# Shaping a minibinder against the spore coat protein CotE

The starting design is a 74-residue minibinder with two helices joined by a loop. It lies across strands and adjoining loops of its target, the outer spore coat protein CotE from the Terrabacteria group. All structures and outcomes here are computed, and none is measured.

Target sequence: MNEIREIVTKAIVGKGKKIIRLNNTVTPENEAFSILGCWVINHEFEASLSDRNVQIDGTLEVNIWYSYDNNTRTDVARQVFKYSEKVKTRQIVKDVSDDSRDVIVRILQQPTCTNASINNNVIDVEIVFEVLAEIIGETKMMITVFATTSSEPQDIVDDNFENEINENFIDESKIVG

Starting binder: QKLKELQKKKSEEFLKIAKQLFKQFMKSLFELQKEEEEEEENGKYKSELQKEKKKLFEDFLEQVKELQKKIFGQ

Predicted complex (target, then binder):
Amino acid sequence: MNEIREIVTKAIVGKGKKIIRLNNTVTPENEAFSILGCWVINHEFEASLSDRNVQIDGTLEVNIWYSYDNNTRTDVARQVFKYSEKVKTRQIVKDVSDDSRDVIVRILQQPTCTNASINNNVIDVEIVFEVLAEIIGETKMMITVFATTSSEPQDIVDDNFENEINENFIDESKIVG
Amino acid sequence: QKLKELQKKKSEEFLKIAKQLFKQFMKSLFELQKEEEEEEENGKYKSELQKEKKKLFEDFLEQVKELQKKIFGQ
């Protein structure tokens, strides 16, 4: 006999993605002649929930390998950039408790330098990365529970009831509201 | 003059070899970044991997510095 039960569980209740583009300048110690390379390291961030927006505050280090003195010398210009970005999310379940919710942010594409150019005595850089924000919250869902019970009209006694403590399975693809 | 042509050839050789060192450095850095993606916790990475990335960078800079001295005689 199948039973349908209502449960309350923590699940992914909202999702959002964003491609974040950062534009900053880096001042080299020498007069740059040409850009030889650009890369990003040490990306760290914290995420917090603001209504339906996920606030991401982070830092990253941009490194630019450049030539100077007529291509006879090179150096690396380095700078830490701070950023503050918001990611809109969409509720993906019908009912969400207003209680405490959590946020998880994953990096779908690591920060990369997509452009670096010399402008007078500074280097203009563009950094691009992609994030996925997921909101974890409490929601109600209906599940099917499989149990073994005596179907005969007889005493309800332990020797004839079998309750299968179950393998309740929650398929996250079925939580989309 | 001939001296200017020699210096140009040296700078071309320097950058050619330095770019090879850079490609090796970036390959190693990319491998570490892939490892970090598997170990990320709440936007933070383990300090051990950050130290390894710093060492790769410092080794690259030293290799380019040594190359510059070799080619230009500093």

On helix 1, binder S11, F14 and L15 meet the target segment N71–T74. Further along, binder A18, K19, F22, F25, M26 and L29 cover a surface that includes target W65 and W39, and binder E37 hydrogen-bonds to target Q110. From helix 2, binder F57 rests on target W39, V76 and R78, F60 on target W65, and F72 on target T72. Binder K44, in the loop, forms a salt bridge with target E46.

Each trial makes replacements in the binder and is compared with the parent sequence, the best design up to that point.

## Aromatic and charged contacts

In trial 1, F60A and F72Y are predicted to weaken binding greatly. Binder A60 still reaches target W65, but offers a methyl group in place of a ring. Binder Y72 stays against target T72 and adds a hydrogen bond to the backbone of target N71. The binder shifts, and its L29 loses target I41. Reduced burial of the tryptophan is a plausible cause, although the two replacements cannot be separated.

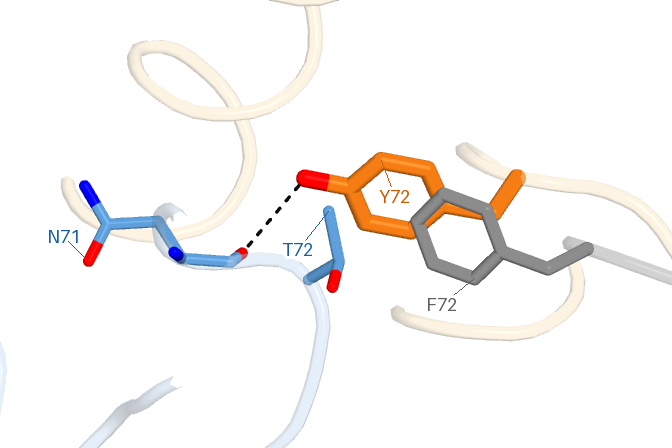
F72Y beside target N71 and T72, with the old side chain gray, the new one orange and target residues blue. Throughout, dashed lines are the polar contacts of just the one model drawn; some don't hold up in repeat predictions, and the text doesn't count them.

In trial 2, the model suggests that F14S with Y45S severely impairs recognition of the target. No reliable bound arrangement emerges. Binder F14 spans target T72, R73 and T74 in the parent sequence, whereas binder Y45, in the loop, has no lasting contact. Losing the ring at position 14 is therefore the likelier cause.

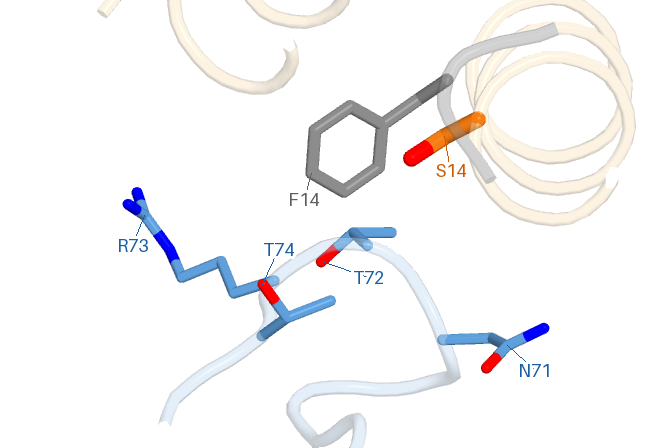
F14S with target N71, T72, R73 and T74.

The binder bearing E37K and K44R, in trial 3, is expected to engage the target about as tightly as the parent sequence. Both the hydrogen bond to target Q110 and the salt bridge to target E46 disappear. These polar pairings seem dispensable, perhaps because water satisfies such groups nearly as well.

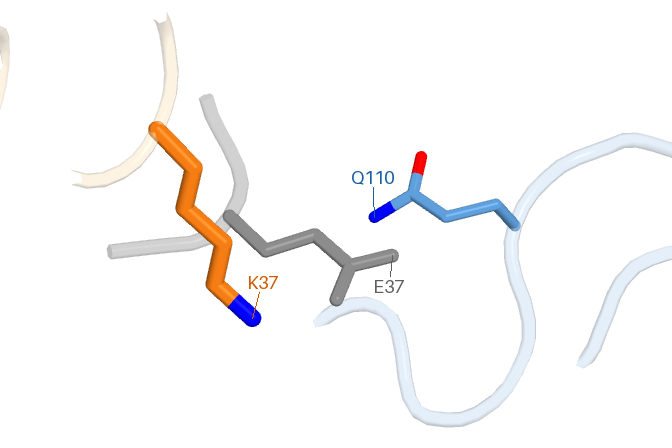
E37K with target Q110.

In trial 4, the predicted effect of F14Y, E41D and F57I is roughly neutral. Binder Y14 hydrogen-bonds to target T74 but no longer lies against T72 and R73. On helix 2, binder I57 trades target W39, V76 and R78 for I41, while loop position 41 of the binder stays clear of the target. Gains and losses may cancel, and the starting design remains the parent sequence.

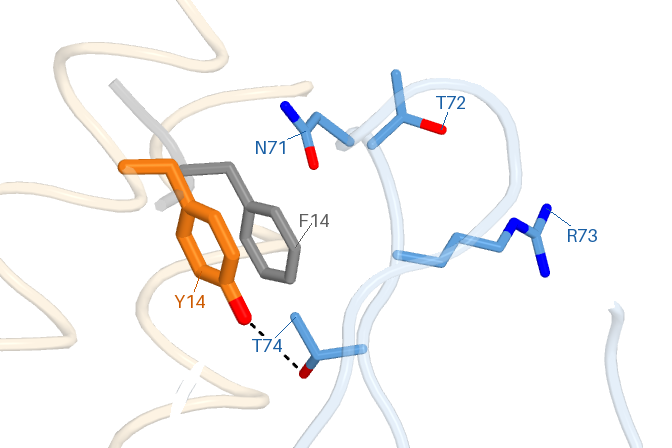
F14Y with target N71, T72, R73 and T74.

The A18P and F60H variant of trial 5 is predicted to engage the target far less strongly. The model cannot place it with confidence. Both original residues touch target W65. Proline tends to disrupt a helix, and histidine is more polar than phenylalanine, so either could spoil this contact.

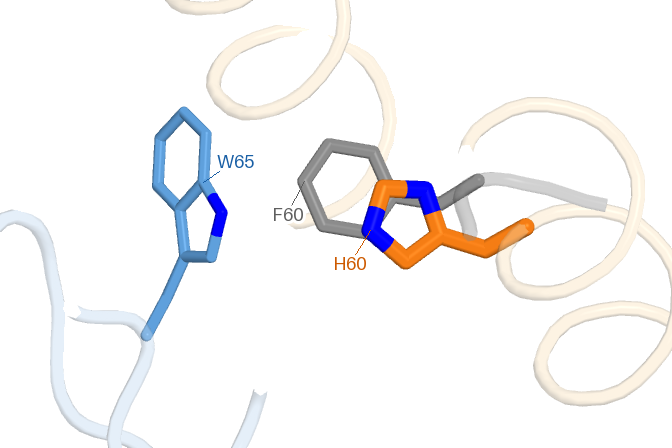
F60H near target W65, with the variant laid onto the earlier design's pose.

## Helix 1 and the target's N70–T74 segment

In trial 6, S11A, F14Y and E37L leave the binder's predicted hold tighter. Binder A11 keeps the contact with target N71, and binder L37 lies against target Q110 without the former hydrogen bond. Binder Y14 now retains the whole T72–T74 footprint while hydrogen-bonding to target T74 and its backbone. Alanine and leucine both suit helices, which may help too. Since F14Y also appears in the neutral trial 4, it cannot take the credit alone. All three replacements enter the parent sequence.

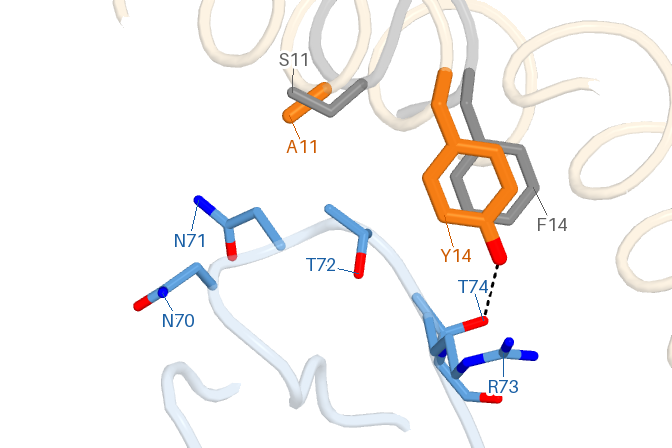
F14Y and S11A with target N70 through T74.

In trial 7, A11Q and F25Y are predicted to leave binding essentially as it is. Binder Q11 adds a hydrogen bond to the backbone of target N70, and binder Y25 rests on target W39 as phenylalanine does. Elsewhere, binder L29 loses W39 and the loop exchanges some polar partners. An added hydrogen bond need not bring a net gain.

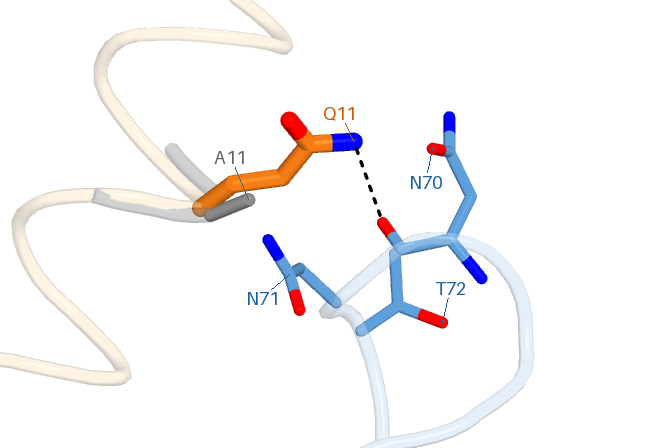
A11Q with target N70, N71 and T72.

According to the model, A11K, L15M and L61F probably impair recognition in trial 8. Binder K11 bonds to the backbone of target N70, binder M15 extends to target L36, and binder F61 lies against target D75 and V76. However, binder Q50 and K53 lose hydrogen bonds to target N42, and binder Q68 loses one to the backbone of target T72. The bulkier side chains may unseat helix 2.

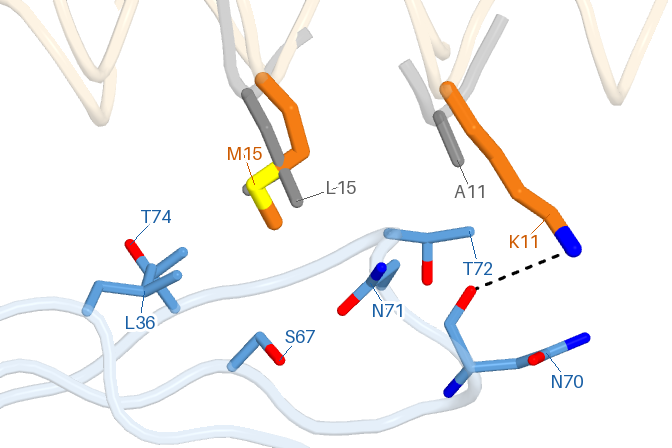
L15M and A11K with target L36, S67, N70, N71, T72 and T74.

With L15F and F60Y, in trial 9, the binder is expected to engage the target far less tightly. Binder F15 spreads across target L36, S67, N71 and T74, while binder A11 loses target N71 and Y14 loses target T72 and R73. Binder Y60 only grazes target W65. The new ring at 15 may crowd out its neighbors, and the hydroxyl at 60 may fit poorly beside the tryptophan.

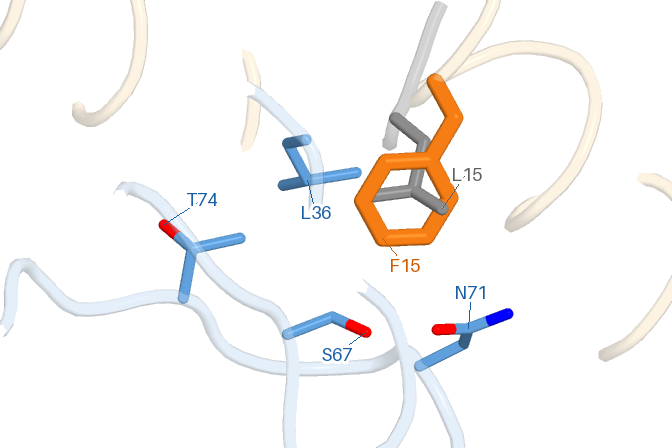
L15F with target L36, S67, N71 and T74.

In trial 10, the computed effect of Y14E and F22I is strongly detrimental. The bound position becomes uncertain. The pair removes both the ring covering target T72–T74 and the ring that bridges target G37, W39 and W65. Glycine has no side chain, so it probably leaves a hollow that phenylalanine fills well. Either loss could be responsible.

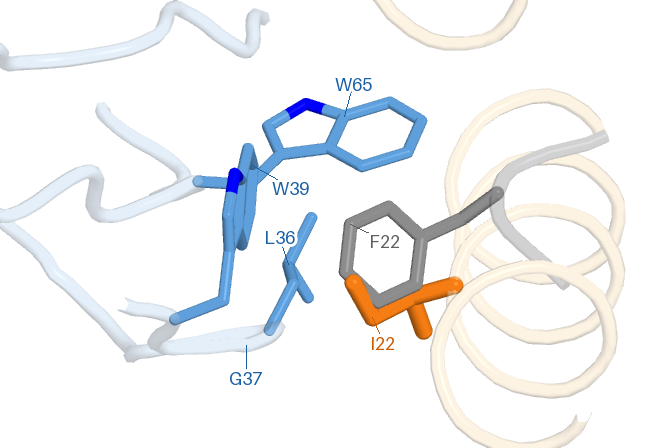
F22I with target L36, G37, W39 and W65.

## The binder's loop and flanking helices

The E40Q and F57I variant of trial 11 is predicted to engage the target more strongly. Binder E40 only brushes target F45, but Q40 lies along target R106 and I107 and hydrogen-bonds to the I107 backbone. Unlike a charged glutamate, its amide can donate a hydrogen bond as well as accept one. Binder I57 sits against target W39 and I41, and binder Q33 and E36 gain hydrogen bonds to target Q110. F57I also appears in the neutral trial 4, which hints at a role for Q40 without isolating it. Both replacements join the parent sequence.

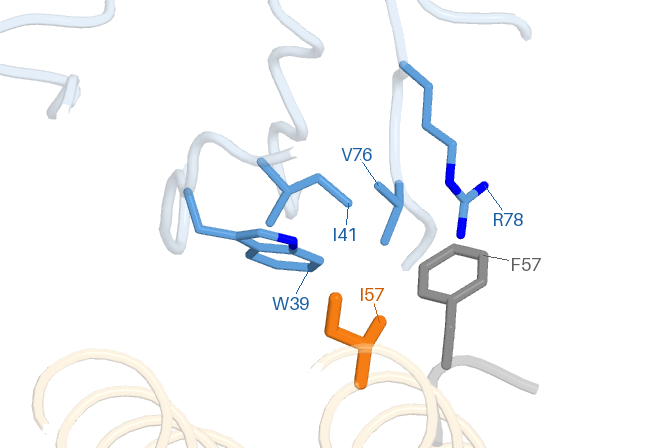
F57I with target W39, I41, V76 and R78.

In trial 12, E31K and Q33S leave the modelled hold much as it is. Binder position 31 makes no persistent contact with either charge. Binder S33 gives up the hydrogen bond to the backbone of target V40 but keeps the backbone hydrogen bond with target Q110. The long glutamine side chain appears optional.

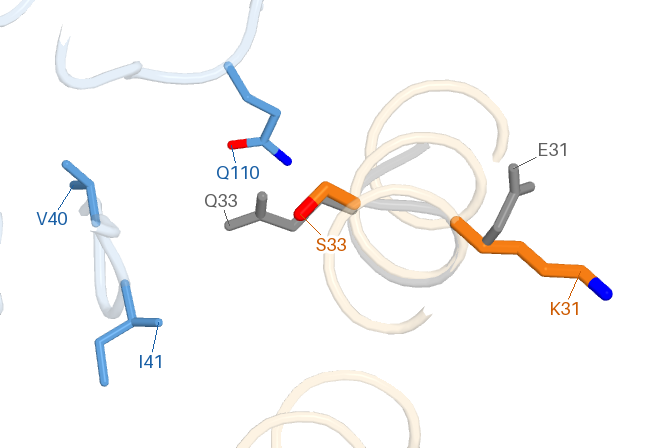
Q33S and E31K with target V40, I41 and Q110.

In trial 13, K4E, E41D and L49V are predicted to make little difference to binding. These binder positions, in helix 1, the loop and helix 2 respectively, stay off the target before and after. That probably explains why even a charge reversal is tolerated.

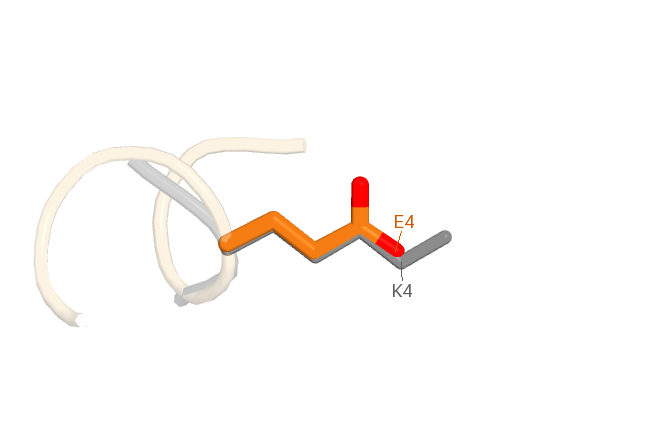
K4E, with no target residue near enough to be drawn.

## Around the target's two tryptophans

In trial 14, the model indicates that A18G, L29F and K54E probably leave recognition intact. Binder G18 nearly loses touch with target W65, while binder F29 keeps target W39 and also reaches I41. Binder position 54 remains away from the target. The larger ring may offset the missing methyl group, or neither may matter much. The parent sequence stays unchanged.

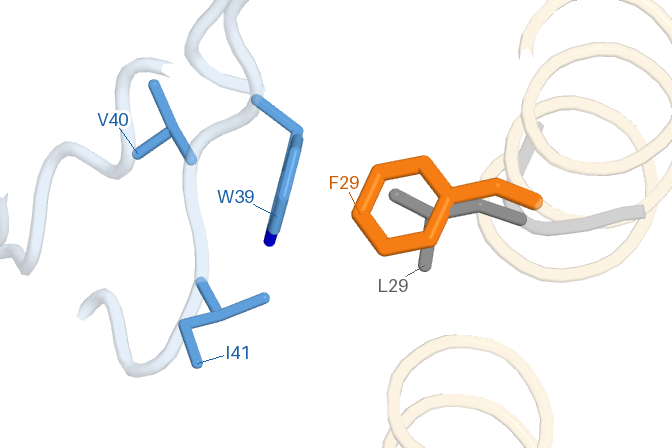
L29F with target W39, V40 and I41.

The binder bearing L29E and V64A, in trial 15, is expected to engage the target much less tightly. Binder E29 leaves target W39 and just skims V40, and binder M26 loses W39 too. Binder A64 still meets target W65, with less surface to offer. Given the tolerance of L29F, a charge beside the tryptophan is a likely problem, though V64A may contribute.

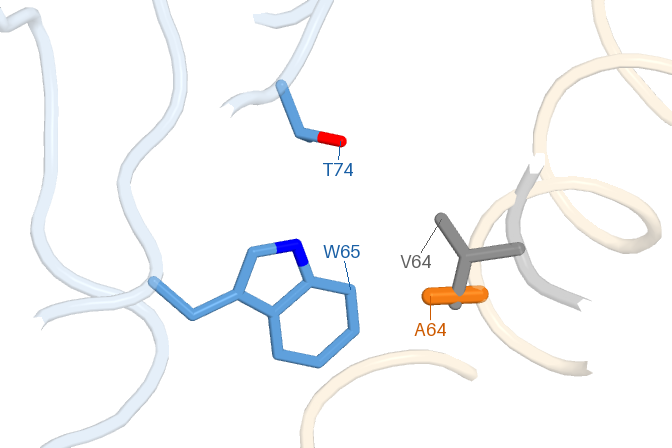
V64A with target W65 and T74.

In trial 16, the predicted effect of A18I, Q40R and Q68H is highly unfavorable. Binder R40 abandons target R106 and I107 for F45, and binder H68 loses the hydrogen bond to the backbone of target T72. Binder I18 still touches target W65, but binder A11 and Y14 lose their contacts with target N71–R73. The branched isoleucine may lift helix 1, and arginine may be repelled by target R106.

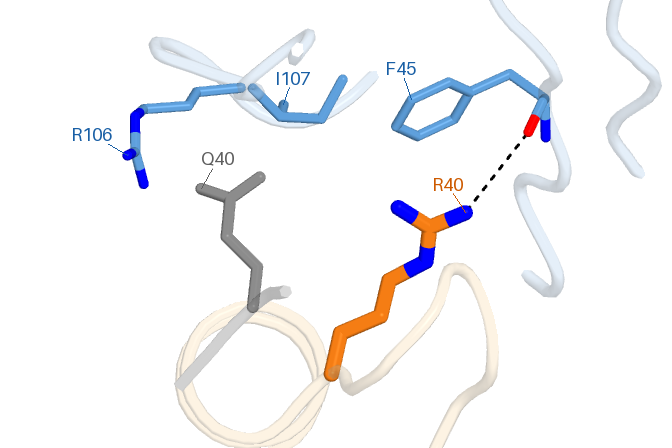
Q40R with target F45, R106 and I107.

The L15E, F22V and F72H variant of trial 17 is predicted to engage the target far less strongly. Binder E15 hydrogen-bonds to target N71, and binder H72 to the backbone of target T72. Binder V22, however, reaches only target L36 and W65, giving up G37 and W39, and binder A11 and Y14 again slip off target N71–R73. The new polar bonds apparently cannot repay the lost packing.

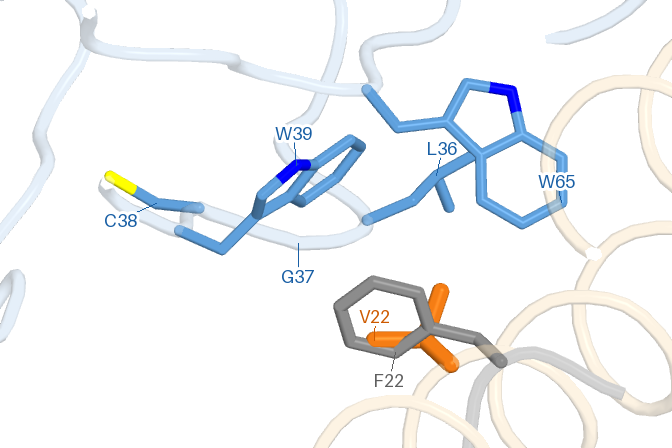
F22V with target L36, G37, C38, W39 and W65.

## What the target asks of a binder

The best design comes from trial 11 and carries S11A, F14Y, E37L, E40Q and F57I. It is predicted to bind far better than the starting design, and its interface is modelled with confidence.

Final binder: QKLKELQKKKAEEYLKIAKQLFKQFMKSLFELQKEELEEQENGKYKSELQKEKKKLIEDFLEQVKELQKKIFGQ

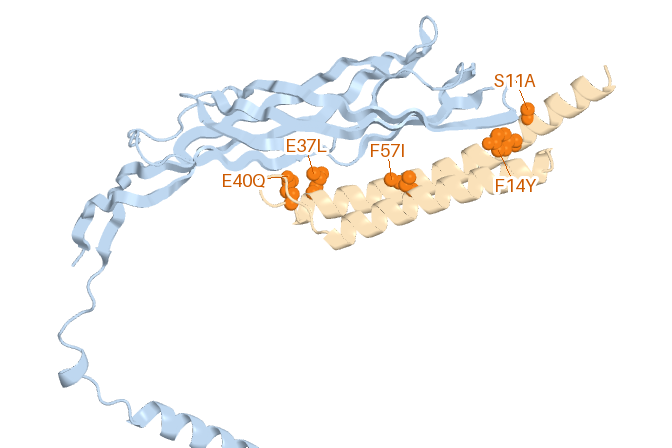
The final complex, with the target pale blue, the binder pale orange and side chains that differ from the start as orange spheres.

Because replacements are tested in groups, preferences at single positions are inferences. The predictions favor nonpolar cover for target W39 and W65. Binder F22 bridges both over target G37, F60 touches both, and M26, I57 and V64 surround them. Binder position 25 accepts phenylalanine or tyrosine, position 29 leucine or phenylalanine, and position 18 seems to need a small residue.

Along target N71–T74, the predictions favor an aromatic ring at binder position 14, with tyrosine adding a bond to T74, supported by binder A11, L15, Q68 and F72. At the other end, they favor binder L37 and a neutral Q40 against target I107, with hydrogen bonds to the target backbone. Binder positions 4, 31, 41, 49 and 54 tolerate the replacements tried.

The changes to avoid are those found in designs with weaker predicted binding: removing the ring at binder position 14 or 22, replacing F60 or F72, placing proline or isoleucine at 18, enlarging 15, or introducing a charge at 15 or 29 or arginine at 40. Above all, the predictions favor preserving the packing around the two tryptophans and target N71–T74 over trading it for new hydrogen bonds.